# Side-chain changes in a minibinder against a Bacillales peptidase C39-like protein

Target, a peptidase C39-like domain-containing protein: MVSQYDTSVKAAWRDSACGPTATHIVLSHYGLTYSINELYRTLGTTRLGLFTPCLIRNAKRLLGDDFVVARASVKTVMQLLDCHLPVLAKFDCFTSCTPWRKAYYRYHWVVLTDYYLQHGQLHFIGNSNGNIFTFDYATSAHALTFVQLTKRDSPLR

Starting binder, 94 residues: HIDEGYLEVLEELAGLSEEEFEELFHPSFSPEKAREAFERLAKQLGEDAGEFLVDLAMEIRKTVAKLVAGGMSASEAVEEARQAVREREEMARQ

Predicted structure:
């Protein structure tokens, strides 16, 4: 179980380490073991969080041509999850014209691991600091940004 | 090895005067006009670094708005963002 609040994470960074933590979880799927502290530093994390452009640029540099690092559509996310490939997701209610609309998280980086349909409604299963949770896509869609971080030779369905 | 474009963008944003930063990142300043200003700054850089500058600057604007919505004054939120950029620029230099 991996959490941004683990005592191994530098105390000053813990409150802003959700991005590095989610990235650590995804990379562990591929057998890569960067610490949360290493990722915090390398990805360009700030005390205000991890900005998506910084994540994408710095992860591309860290991982090289073996990985695809890019923003992803919800359709692409579902295809990746069908292949059992985890996906990074950021909740940020200030990404839309309607910042007063609630979402499952106001601001947080998580890992998506699966999805299902219930009564025609898309639900995602995610990992937040080692805790498994489920949320309704339509309710949070206005706040979501998805980032693909996948090894190129990963099987696709 | 240092990503030259990444450092170049951080240097450009950190190099804005306090007044320029306040104007461009203030939540009340038009996002459309802010993007236009960032695109002008980006013209001084290569295409790759310039695209990164605009994308990053617009994300920083959203973070300032989030801080204000959470109760911080606009001036405090802008200054927090300015310091965060300056800290990362310094760390990227070593």
């Amino acid at each position: 179980m991996v959490s941004q609040y683990d005592t191994s994470v530098k105390a000053a960074w813990r409150d802003s380490a959700c991005g590095p933590t989610a990235t650590h979880i995804v990379l562990s799927h591929y057998g890569l073991t960067y610490s949360i502290n290493e990722l915090y530093r390398t990805l360009g994390t700030t005390r205000l969080g991890l900005f998506t452009p910084c994540l994408i640029r710095n992860a591309k540099r860290l991982l090289g041509d073996d990985f695809v690092v890019a923003r992803a559509s919800v359709k692409t996310v579902m295809q990746l999850l069908d292949c059992h490939l985890p996906v990074l997701a950021k909740f940020d209610c200030f990404t839309s014209c309607t910042p007063w609309r609630k979402a499952y998280y106001r601001y947080h980086w998580v890992v998506l691991t699966d999805y299902y349909l219930q009564h025609g409604q898309l639900h995602f299963i995610g990992n937040s600091n080692g805790n498994i949770f489920t949320f309704d896509y339509a309710t949070s869609a206005h706040a979501l940004t998805f980032v693909q971080l996948t090894k190129r030779d990963s099987p696709l369905r | 090895h240092i990503d030259e474009g990444y450092l170049e963008v951080l240097e450009e944003l950190a190099g804005l005067s306090e007044e320029e930063f306040e104007e461009l990142f203030h939540p009340s300043f038009s996002p459309e006009k802010a993007r236009e200003a960032f695109e002008r700054l980006a013209k001084q850089l290569g295409e790759d670094a310039g695209e990164f500058l605009v994308d990053l600057a617009m994300e920083i604007r959203k973070t300032v708005a989030k801080l204000v919505a959470g109760g911080m004054s606009a001036s405090e939120a802008v200054e927090e963002a300015r310091q965060a950029v300056r800290e990362r620029e310094e760390m990227a230099r070593q």

## The site

The target presented a nonpolar patch (L48, F51, P53 and C54), bordered by the basic residues R41, R47, R57, R61, R71 and K90, with D92 and F94 to one side. Binder helix 4 lay across the patch and reached F94. The binder's N-terminal segment met target R57 and R61, while its helix 5 faced the stretch from target R41 to L48.

All structures and binding effects described here were computed, not measured. Each variant was made from the working design, meaning the best binder up to that point, and compared with it.

## Salt bridges and the nonpolar patch

E87Y was predicted to bind far worse than the starting design. Binder E87, on helix 5, had formed a salt bridge with target R47, whereas the tyrosine made no steady contact with the target. A neutral ring cannot balance an arginine's charge, which probably explained the loss. The mutation was discarded.

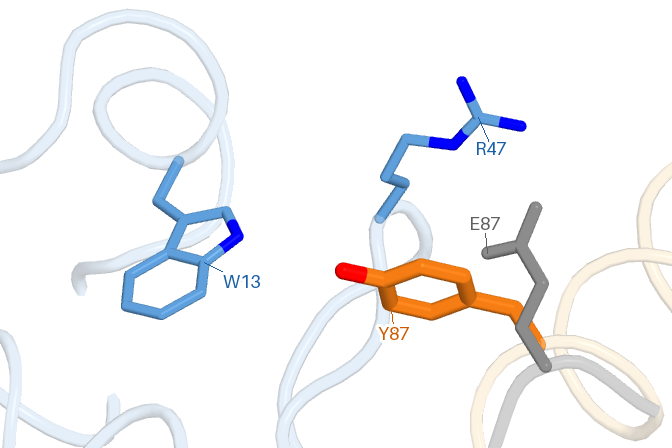
E87Y near target W13 and R47, with the old side chain in gray, the new one in orange and target residues in blue. The close-ups each come from a single predicted structure, whose polar contacts are dashed; the discussion ignores those that don't recur across predictions.

When D3E was introduced, predicted binding weakened sharply, and it was not kept. Binder D3, in the N-terminal loop, had formed a salt bridge with target R57 and rested against R61. The variant could not be placed reliably on the target. Because glutamate keeps the charge and adds one methylene, the result suggested that side-chain length mattered here.

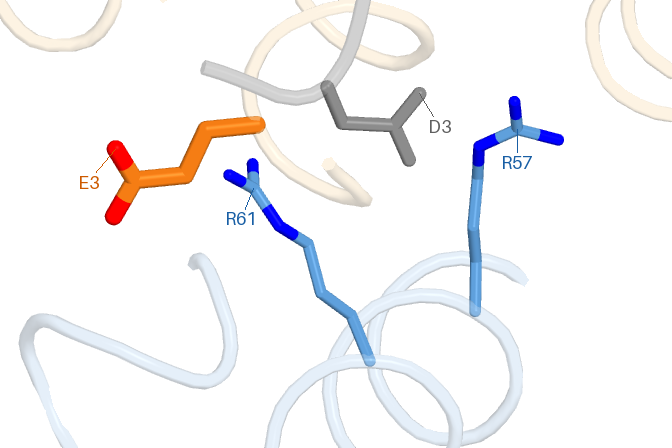
D3E laid onto the earlier design's pose, with target R57 and R61.

The L56A variant was also expected to bind much more weakly, and was dropped. Binder L56, on helix 4, had packed against target F51 and C54; with alanine, no dependable binding arrangement emerged. Removing three carbons probably left a gap over the nonpolar patch.

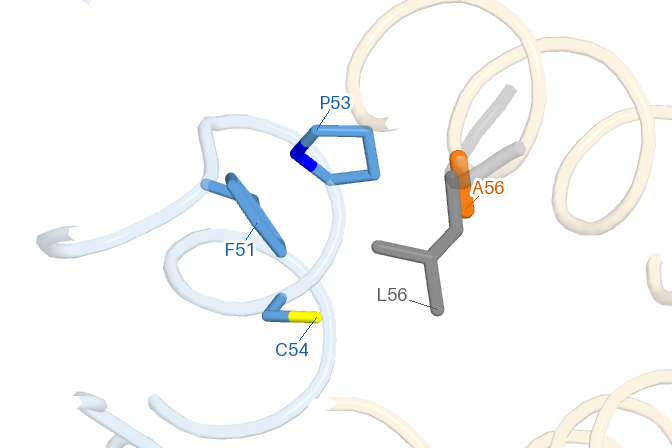
L56A with target F51, P53 and C54.

D48E was about equivalent to the working design in predicted binding. Either acid at this helix 4 position formed a salt bridge with target R57, so the extra length appeared tolerable. Binder A65 and L67 picked up contacts with target F94 and L48, respectively, without a net benefit. The starting sequence remained the working design.

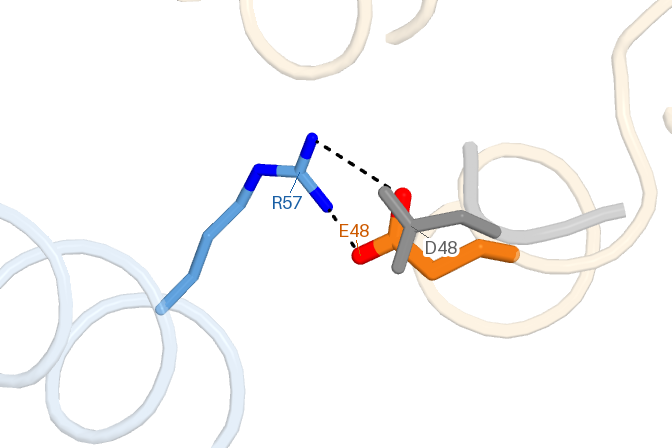
D48E with target R57.

## Along helix 4 and its flanks

Introducing H1D+E59D improved predicted binding. Binder residue 1 kept its hydrogen bond to target R61, a backbone interaction that needs no particular side chain. On helix 4, E59 had touched target P53 and paired with K90, but also lay near the like-charged D92. The shorter D59 packed against target F51 instead, and binder A65 gained contact with target F94.

Reduced repulsion from target D92, or an added negative charge near R61, might have helped, but the two mutations were not tested separately. Both were carried forward.

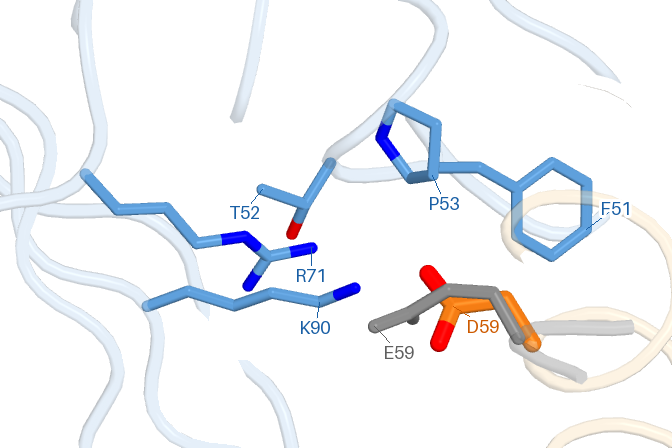
E59D with target F51, T52, P53, R71 and K90.

The L67F variant was predicted to bind more weakly than this new working design. Binder L67, on helix 4, had only grazed target L48, and phenylalanine packed against it more fully. The contacts therefore did not explain the decline, although a rigid ring may have fitted the binder's own packing poorly. Leucine was retained.

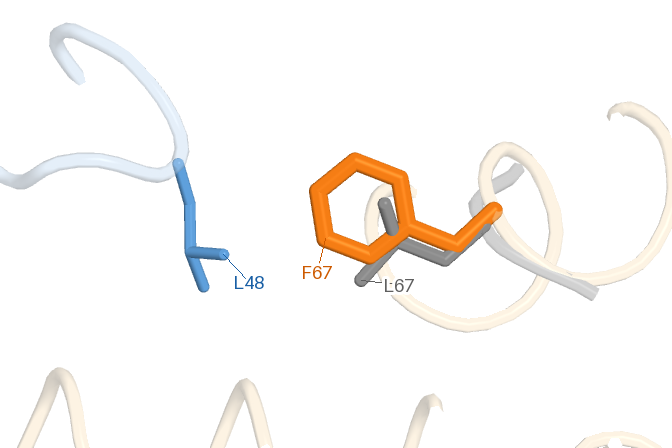
L67F with target L48.

D3H+F52H+A84V+E87L came out far worse in predicted binding, and was rejected. The mutations removed the acids that had paired with target R57 and R47. They also put a more polar ring at binder F52, which had covered target P53, C54 and R57, and enlarged binder A84 beside target L48. The resulting complex was too uncertain to yield contacts, and no single mutation could be blamed.

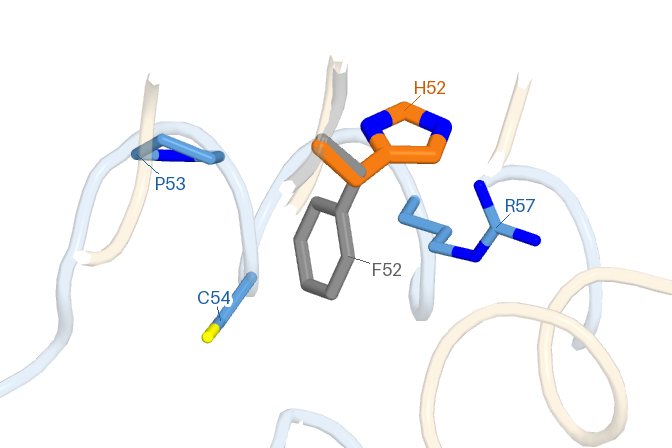
F52H laid onto the earlier design's pose, with target P53, C54 and R57.

With A69Y, modelled binding improved. Binder A69, toward the end of helix 4, had touched only target F94, while the tyrosine reached both F94 and P99. Nearby, binder K62 gained a hydrogen bond to the backbone of target T95, and binder K66 gained a salt bridge with target D92 and contact with C93. Aromatic rings pack well against phenylalanine and proline, so the larger side chain plausibly anchored this end of the helix. Y69 joined the working design.

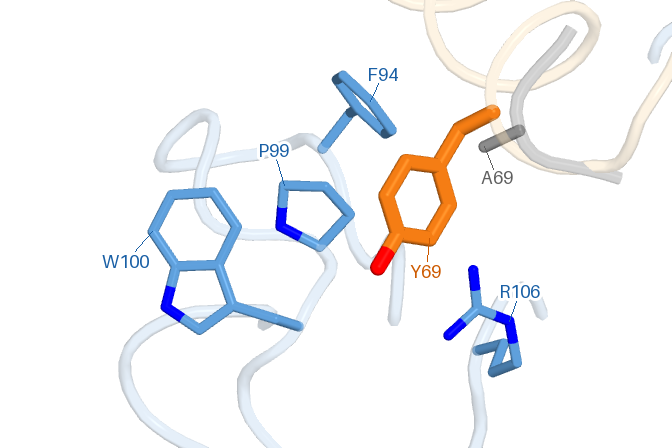
A69Y with target F94, P99, W100 and R106.

The I2R+I60R+K62R+E87Q variant was predicted to bind much more weakly, with no well-defined position on the target. Previously, binder I2 had made a backbone hydrogen bond to target R61, I60 had packed against target F51, K62 had bonded to the backbone of target T95, and E87 had paired with target R47.

Placing a charge against F51 and making the binder more positive opposite a basic surface were both plausible causes, but could not be separated. None of the mutations was adopted.

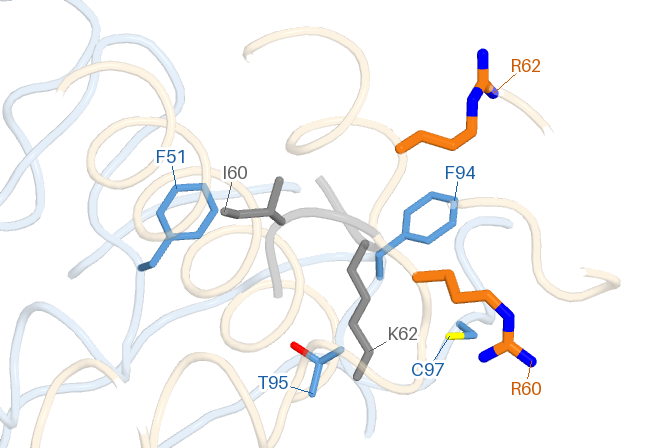
K62R and I60R laid onto the earlier design's pose, with target F51, F94, T95 and C97.

## Target R47 and R57

E87Y, now made in the design carrying D1, D59 and Y69, was predicted to bind worse. The salt bridge with target R47 again disappeared, and the tyrosine found no lasting partner. Binder D55 and D59 gained salt bridges with target R71 and K90, respectively, and D59 bonded to the backbone of target T52, but these evidently did not compensate. E87 stayed.

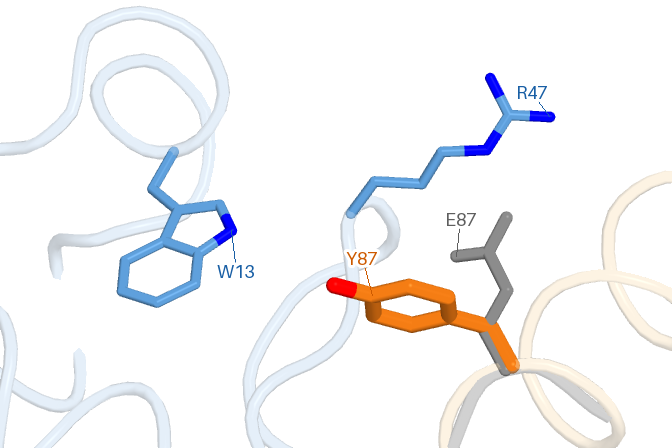
E87Y with target W13 and R47.

When D3E was introduced into the same working design, predicted binding weakened. This time the contacts could be read: binder E3 still lay against target R61 but had lost the salt bridge with R57. Binder I2 also lost its backbone hydrogen bond to target R61, while binder E80 gained one to target R47. The longer acid apparently fitted less well between the two arginines, and D3 was retained.

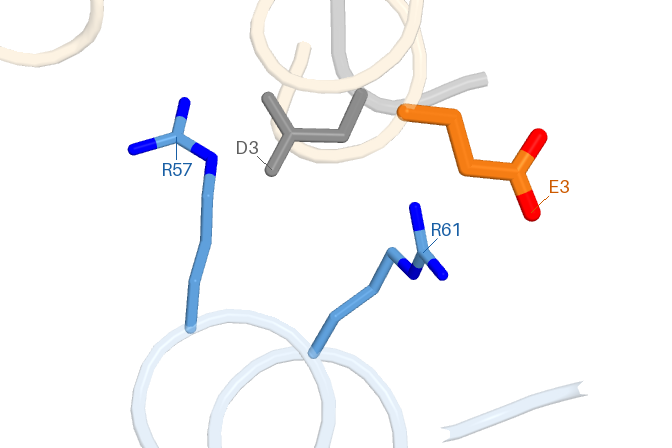
D3E with target R57 and R61.

## Around target F94 and L48

The G5Y+Y69Q variant was expected to bind far more weakly, and was set aside. Binder G5, in helix 1, had made only marginal contact with target R57, while Y69 had covered target F94 and P99. No trustworthy complex was obtained. Crowding at position 5 or loss of the ring at position 69 could each have contributed.

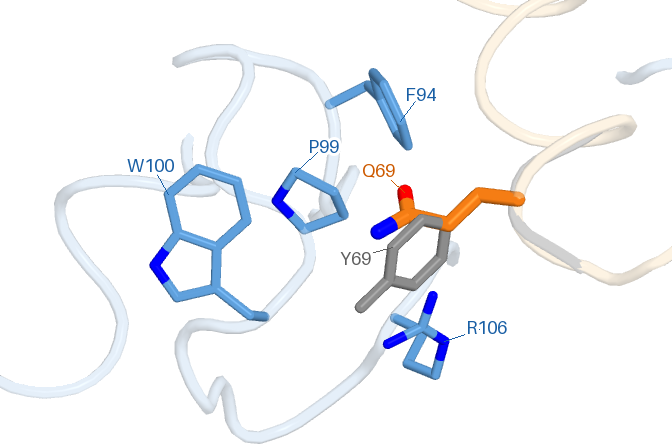
Y69Q laid onto the earlier design's pose, with target F94, P99, W100 and R106.

A84R was far worse than the working design in predicted binding, and was discarded. Binder A84, on helix 5, had sat against target L48, and the variant could not be positioned with confidence. Arginine probably brought too much bulk to a close contact, along with a positive charge near target R47.

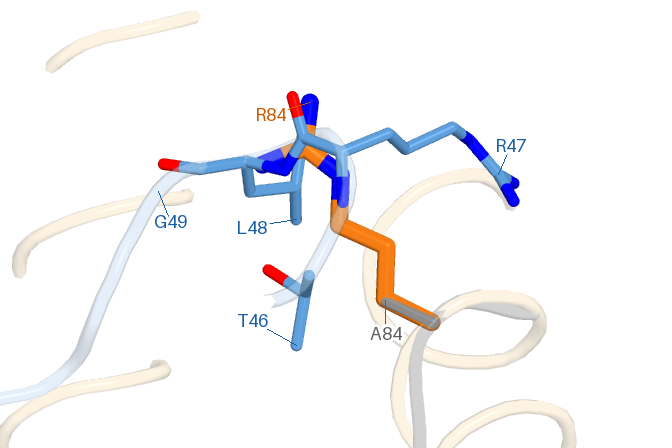
A84R laid onto the earlier design's pose, with target T46, R47, L48 and G49.

Introducing F29L+K62R+T63A+K66N improved predicted binding. Binder residue 29, in a loop, had no steady target contact before or after. On helix 4, R62 packed against target D92 and F94, replacing the lysine's hydrogen bond to the T95 backbone, and A63 kept the threonine's contacts with target L48 and F51. N66 exchanged a salt bridge with target D92 for a hydrogen bond, staying against F94 but leaving C93.

Binder D59 gained a hydrogen bond to the target T52 backbone and a salt bridge with K90, despite approaching D92. Meanwhile, binder I2 lost its bond to target R61, and binder Y69 its contact with target P99. A closer fit around target D92 and F94 may have outweighed these losses, though no mutation could be credited alone. All four were carried forward.

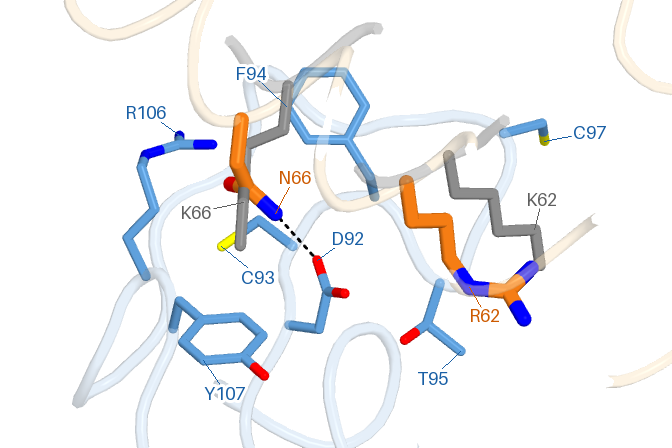
K66N and K62R with target D92, C93, F94, T95, C97, R106 and Y107.

The Y6F+D48E+R62E+A65G variant was predicted to bind more weakly, and was not adopted. Without the hydroxyl, binder residue 6 lost its hydrogen bond to target N58 and packed against C54 and R57. Binder E48 kept the salt bridge with target R57. Binder E62 still touched target F94 but placed a negative charge beside D92, although binder D59 no longer lay close to that acid. Binder G65 hardly reached target F94, where alanine had packed.

D48E had been neutral alone in the starting design, making the other three mutations the likelier causes.

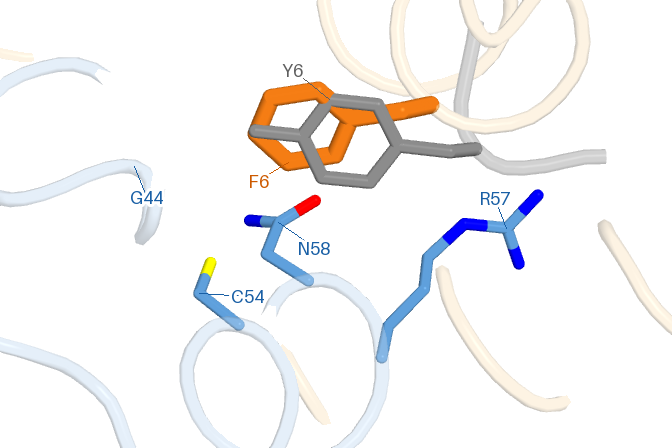
Y6F with target G44, C54, R57 and N58.

## The resulting design

The best design carried H1D+F29L+E59D+K62R+T63A+K66N+A69Y. It was predicted to bind far better than the starting binder, through a confidently modelled interface in which binder Y69 touched target F94 and hydrogen-bonded to R106.

Final binder: DIDEGYLEVLEELAGLSEEEFEELFHPSLSPEKAREAFERLAKQLGEDAGEFLVDLAMDIRRAVANLVYGGMSASEAVEEARQAVREREEMARQ

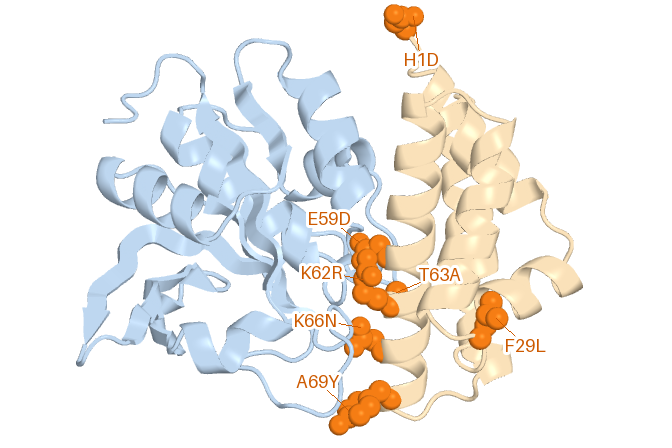
The whole final complex, with the target in pale blue, the binder in pale orange and side chains that differ from the start as orange spheres.

## What the target wants from a binder

The predictions favored nonpolar cover over target F51, P53 and C54, supplied by binder F52, L56 and I60, with the most direct evidence for leucine at 56. Beside target L48, they favored alanine over arginine at binder position 84 and leucine over phenylalanine at 67. Near target F94, tyrosine at binder position 69 was the only single mutation that improved predicted binding. Binder R62, A63 and N66 were favored only as part of a group.

The basic border was best met by acids. Target R57 preferred aspartate at binder position 3 but accepted either acid at 48, and binder D55 and D59 paired with target R71 and K90. Glutamate was favored over tyrosine at binder position 87, although its salt bridge with target R47 was not evident in the final model.

The predictions argued against shrinking L56, lengthening D3 or adding bulk beside target L48. Less certainly, since the evidence came from combined mutations, they also discouraged polar residues over the nonpolar patch, an acid at binder position 62 beside target D92, and removal of the binder's Y6 hydroxyl.